# Side-chain replacements in a minibinder for a Vagococcus replication protein

The target is a replication protein from Vagococcus, or possibly one domain of it.

Target sequence: MTTKAPRKDTRNRNWMILVYPESTREDWKETLNDLMIPWACSPLHDKDTDDNGELKKPHYHCLLAFTNKKSYQQVLSIAKKLSAPNPKQCENVKGLIRYFAHLDHPEKQQYDVNQIVGYFGFDTTYYLQATVAEKHNAQREIRQFITENHITELVSLYAYTDKHRPDWSSVINSQTYSINKYIESTRYSNK

Starting binder sequence: SPDASPYDTPEIDVLKAKARAAMAVYFPLSGASGFVQKNAPETEAGFAILDSLDAKMDKPLDANFGLRSEVRRLRRENKERRERQ

Every structure and outcome here is a computed prediction, and none comes from a measurement of binding.

## Trial 1: S to D at position 30

The starting design is the first parent. Its S30, in helix 1, hydrogen-bonds to target loop residues N68 and K70. Once S becomes D, the binder is predicted to grip the target far more loosely than the parent does.

The variant has no reliable bound pose. A carboxylate beside a lysine is chemically reasonable, so the parent's contacts do not explain the loss.

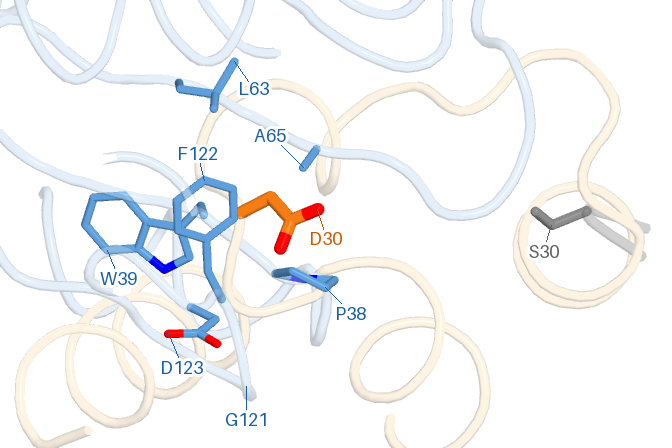
S to D at position 30, overlaid on the parent's pose near target P38, W39 and F122, with the old side chain gray, the new one orange and target residues blue. Dashes in these pictures mark polar contacts in a single prediction; the discussion ignores those that don't recur across predictions.

## Trial 2: L to A at position 61

Binder L61, in helix 2, rests against L35 in a target helix. On this prediction, replacing it with A would make binding much weaker.

No trustworthy complex emerges. Alanine's methyl group is probably too short to preserve the hydrophobic contact with L35.

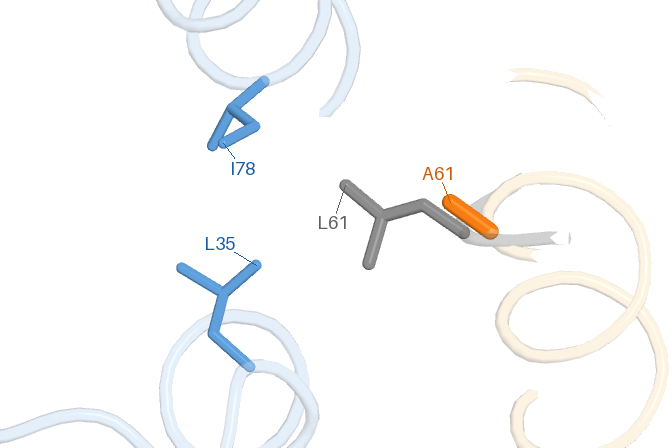
L to A at position 61, overlaid on the parent's pose with target L35 and I78.

## Trial 3: Y to L at position 26

Binder Y26, in helix 1, hydrogen-bonds to target K70. With L here, the modelled binder may well bind far less avidly.

Its placement becomes uncertain. Leucine has no hydroxyl to offer the lysine, which may account for the loss.

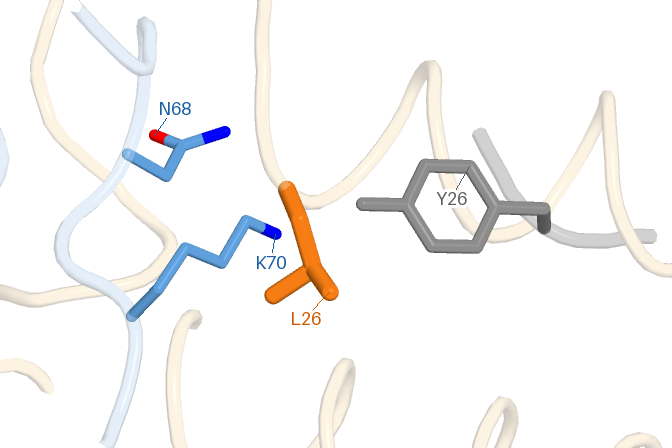
Y to L at position 26, overlaid on the parent's pose with target N68 and K70.

## Trial 4: M to N at position 57

Binder M57, in helix 2, only grazes target K70 and Q74. Once N replaces it, the binder is expected to hold the target much more loosely.

No dependable pose is found, and such light contacts hardly explain why. Asparagine favors helices less than methionine does, so the cost may lie within the binder.

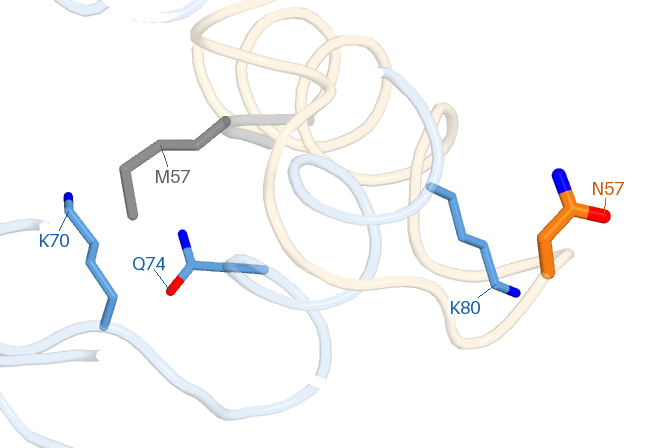
M to N at position 57, overlaid on the parent's pose with target K70, Q74 and K80.

## Trial 5: D to N at position 54

Binder D54, in helix 2, forms a salt bridge with target R11 and lies against Q74. On this prediction, N would weaken binding greatly.

The variant cannot be placed with confidence. Asparagine keeps roughly the shape of aspartate but lacks its charge, which suggests that the pairing with R11 matters.

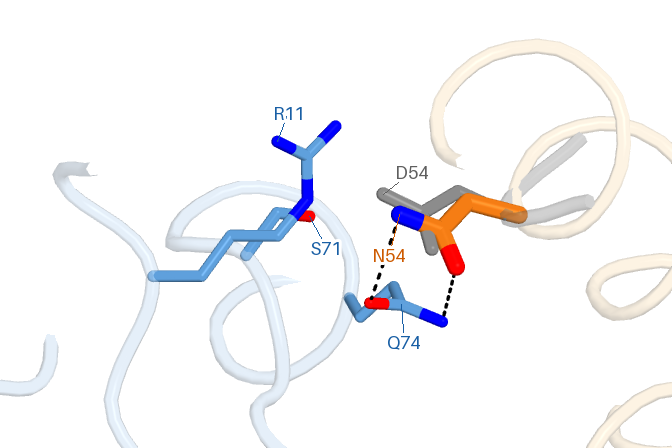
D to N at position 54, with target R11, S71 and Q74.

## Trial 6: Y to W at position 26

This replacement puts W in place of binder Y26, the hydrogen-bond partner of target K70. With it, the modelled binder may well bind much less avidly.

Again the pose is unreliable. Tryptophan is aromatic, but its ring NH donates hydrogen bonds, whereas lysine needs an acceptor. Both L and W lack tyrosine's oxygen, a plausible common cause.

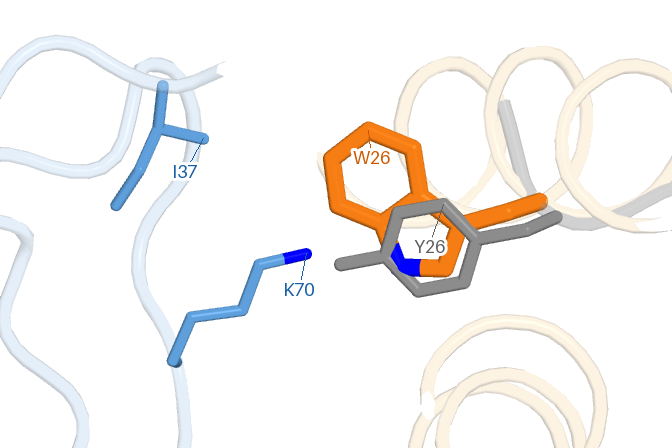
Y to W at position 26, overlaid on the parent's pose with target I37 and K70.

## Trial 7: F to V at position 65

Binder F65, in helix 2, nestles among the target's helical residues T31, D34, L35, I78 and K81. Once V takes its place, the predicted grip is far looser than the parent's.

No convincing pose remains. Valine may be too short for this patch in this parent, and it is also a poor helix former.

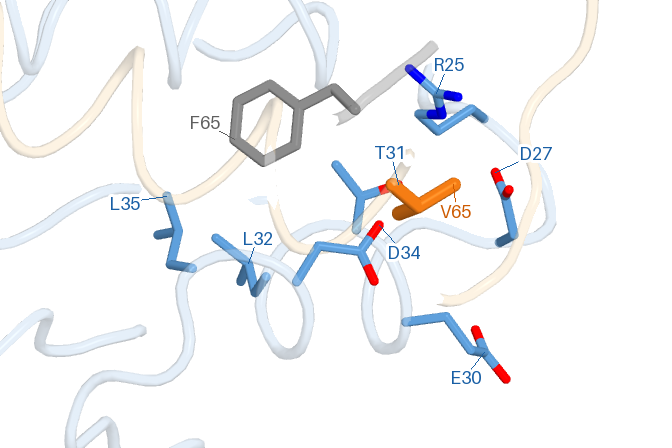
F to V at position 65, overlaid on the parent's pose with target residues including T31, D34 and L35.

## Trial 8: R to K at position 76

Binder R76, in helix 2, makes only glancing contact with target loop residue E26. On this prediction, K would make binding stronger.

K76 forms a salt bridge with E26. The charge is unchanged, so the gain probably comes from lysine placing it better. This variant becomes the parent.

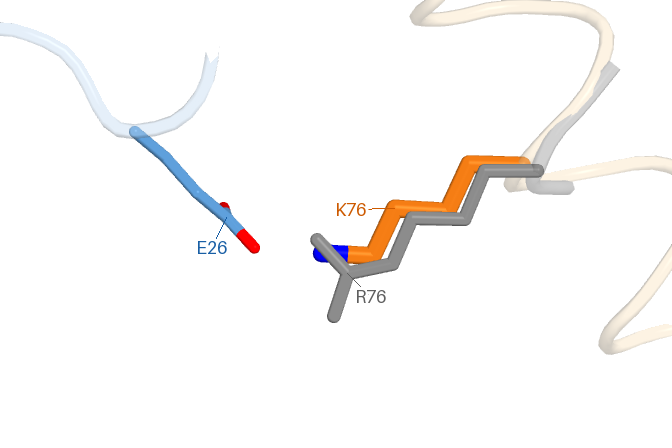
R to K at position 76, with target E26.

## Trial 9: S to D at position 30

In the parent carrying K76, binder S30 hydrogen-bonds to target N68 and K70, and also has a backbone hydrogen bond with N68. With D here, the modelled binder may well bind far less avidly.

As in trial 1, there is no reliable pose, and the contacts offer no clear reason. The parent is kept.

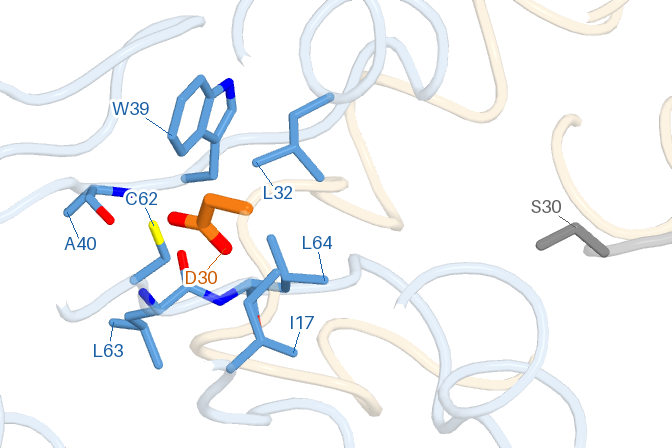
S to D at position 30, overlaid on the parent's pose with target residues including W39, L63 and L64.

## Trial 10: S to D at position 30, L to I at position 61, F to I at position 65

Binder S30 bonds to target N68 and K70, L61 touches L35, and F65 covers the patch around L35, I78 and K81. Once these become D, I and I, the binder is expected to grip much more loosely.

The complex is too uncertain to read contacts from. D30 is a suspect, given its earlier results, but this trial cannot separate the replacements.

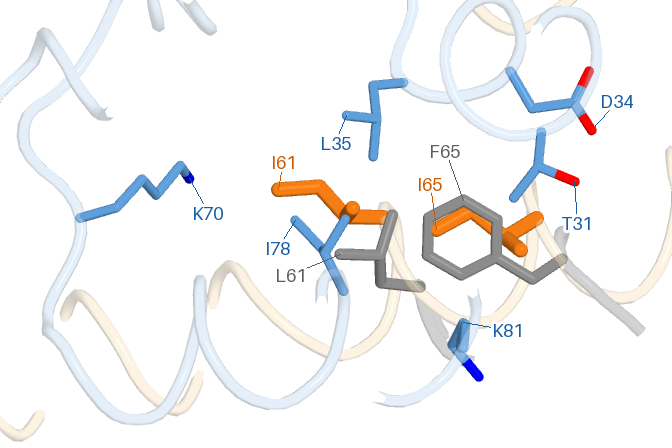
F to I at position 65 and L to I at position 61, with target residues including L35, I78 and K81.

## Trial 11: E to D at position 42, L to I at position 61, F to I at position 65

Binder loop residue E42 lies against target D9, bringing like charges together. L61 and F65 make the helix contacts just described. On this prediction, D42, I61 and I65 together would strengthen binding.

D42 has no persistent target contact, I61 still meets L35, and I65 keeps only the contact with K81. Elsewhere, binder S69 gains a hydrogen bond to target D27. The shorter acid may ease repulsion from D9, although no single replacement can be credited here. All three pass into the new parent.

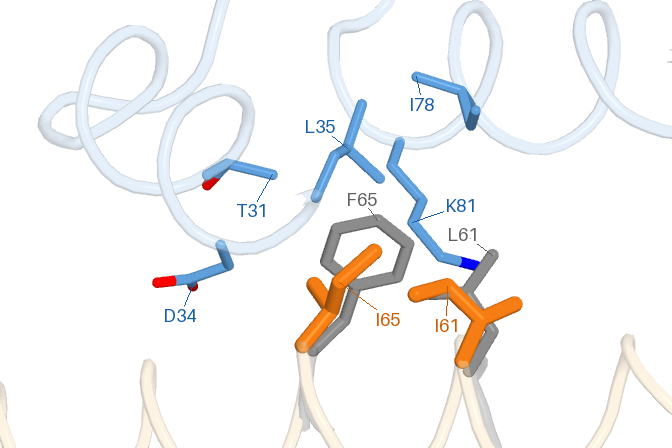
F to I at position 65 and L to I at position 61, with target T31, D34, L35, I78 and K81.

## Trial 12: G to N at position 34, D to P at position 58, R to K at position 68

Binder G34, in helix 1, brushes target N68. In helix 2, binder D58 has no lasting target contact, and R68 leans on target D34. With N34, P58 and K68, the modelled binder may well bind far less avidly.

No credible pose results. Proline lacks the backbone NH that a helix needs and could distort helix 2, but the other replacements may also contribute.

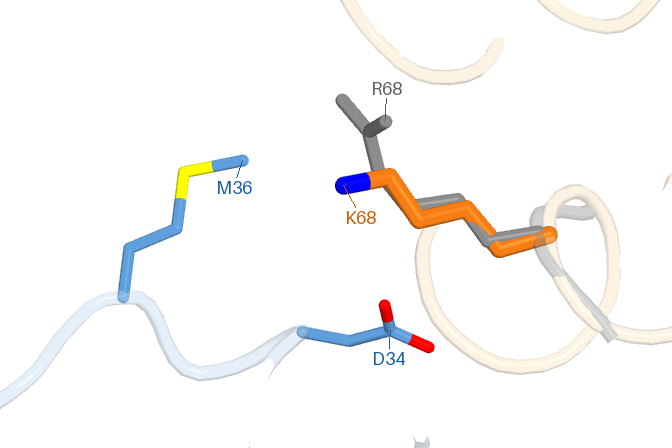
R to K at position 68, overlaid on the parent's pose with target D34 and M36.

## Trial 13: I to W at position 65

Binder I65 sits against target K81. Once W replaces it, the binder is predicted to hold the target much more loosely.

W65 nevertheless touches T31, D34, L35, I78 and K81, and hydrogen-bonds to the backbone of T31. Meanwhile, binder S69 loses its bond to target D27. The bulky ring may disturb the neighboring fit, and broader contact need not mean a better interface. The parent keeps I65.

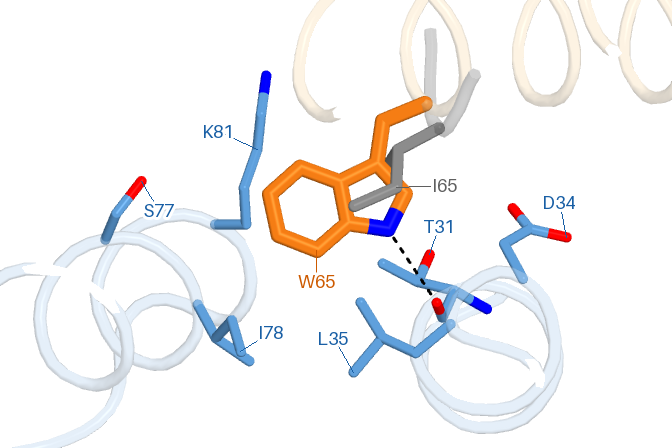
I to W at position 65, with target residues including T31, L35, I78 and K81.

## Trial 14: D to S at position 62

Binder D62, in helix 2, forms a salt bridge with target K81. On this prediction, S would leave binding about the same.

S62 hydrogen-bonds to K81 instead. Binder D58 gains a hydrogen bond to target S77 and I65 reaches T31, while S30 loses its backbone bond with N68. These shifts may roughly cancel. The parent keeps D62.

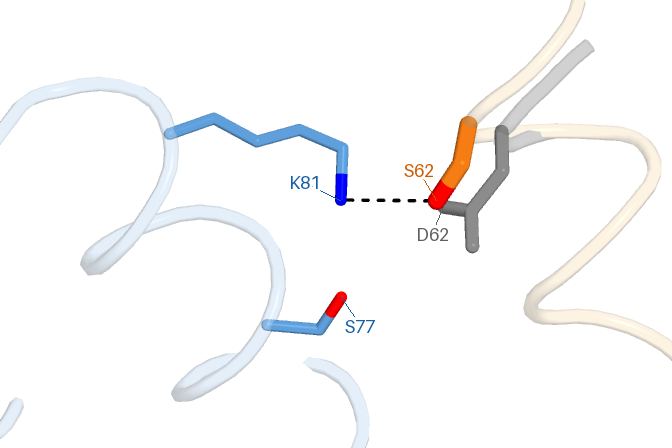
D to S at position 62, with target S77 and K81.

## Trial 15: S to D at position 30

In the parent carrying D42, I61, I65 and K76, binder S30 hydrogen-bonds to target K70 and has a backbone bond with N68. With D here, the modelled binder may well bind more avidly.

D30 keeps the backbone bond, adds another hydrogen bond to N68, presses against it and forms a salt bridge with K70. That charge pairing is the likely benefit, but it depends on the rest of the binder. This variant differs from that of trial 10 only in having D at position 42, so that distant residue evidently matters here, although the contacts do not show how. The variant becomes the parent.

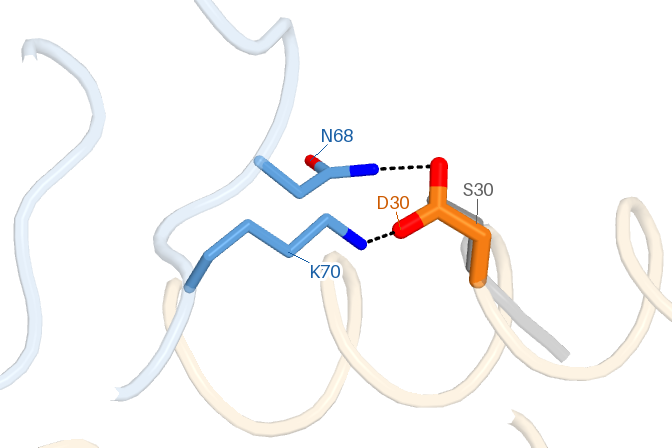
S to D at position 30, with target N68 and K70.

## Trial 16: R to Q at position 68

Binder R68 lies against target D34 without a salt bridge. Once Q replaces it, the binder is expected to grip about as tightly as the parent does.

Q68 preserves the contact, suggesting that a positive charge is unnecessary here. The parent keeps R68.

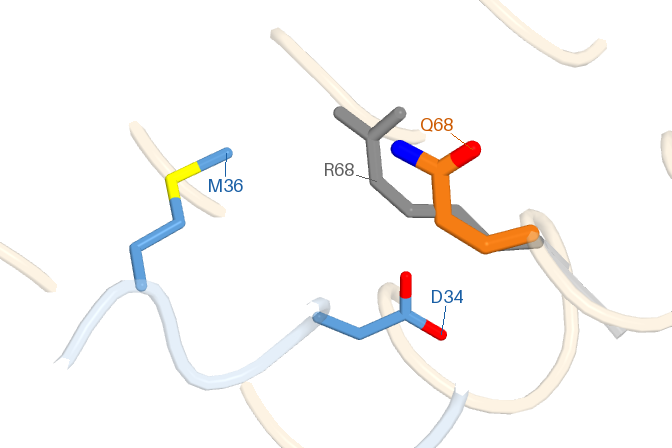
R to Q at position 68, with target D34 and M36.

## The resulting design

The best design comes from trial 15 and carries D30, D42, I61, I65 and K76. Its interface is modelled with confidence, and its predicted binding is far stronger than that of the starting design.

Final binder sequence: SPDASPYDTPEIDVLKAKARAAMAVYFPLDGASGFVQKNAPDTEAGFAILDSLDAKMDKPIDANIGLRSEVRRLRKENKERRERQ

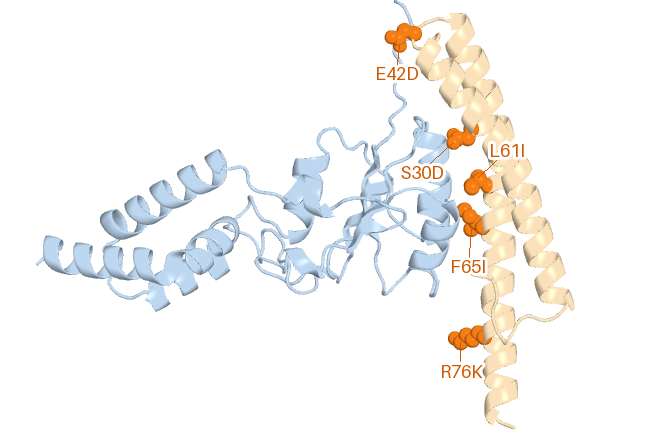
The whole final complex, with the target pale blue, the binder pale orange and side chains that differ from the start as orange spheres.

## What this target wants from a binder

The predictions favor complementary charges along helix 2: binder D54 against target R11, and K76 against E26. Binder D51 also pairs with R7 and R11, and R72 with D27 and D34, though neither was varied. Position 62 accepts an acid or serine opposite K81, and position 68 accepts R or Q.

In helix 1, they favor tyrosine at 26 and aspartate at 30, both facing target K70. Aspartate at 30 helps only in the design that also has the shorter acid at 42, which remains near target D9.

Hydrophobic contacts complete the modelled interface. Binder I61 meets target L35 and I65 meets K81, while the unvaried M23 and F27 cover M36, and F47 and L50 lie against R7, D9 and R11.

The predictions argue against A at 61, V or W at 65, L or W at 26, N at 54 or 57, and, less certainly, proline within helix 2. Each preference is tied to the sequence in which it was tried.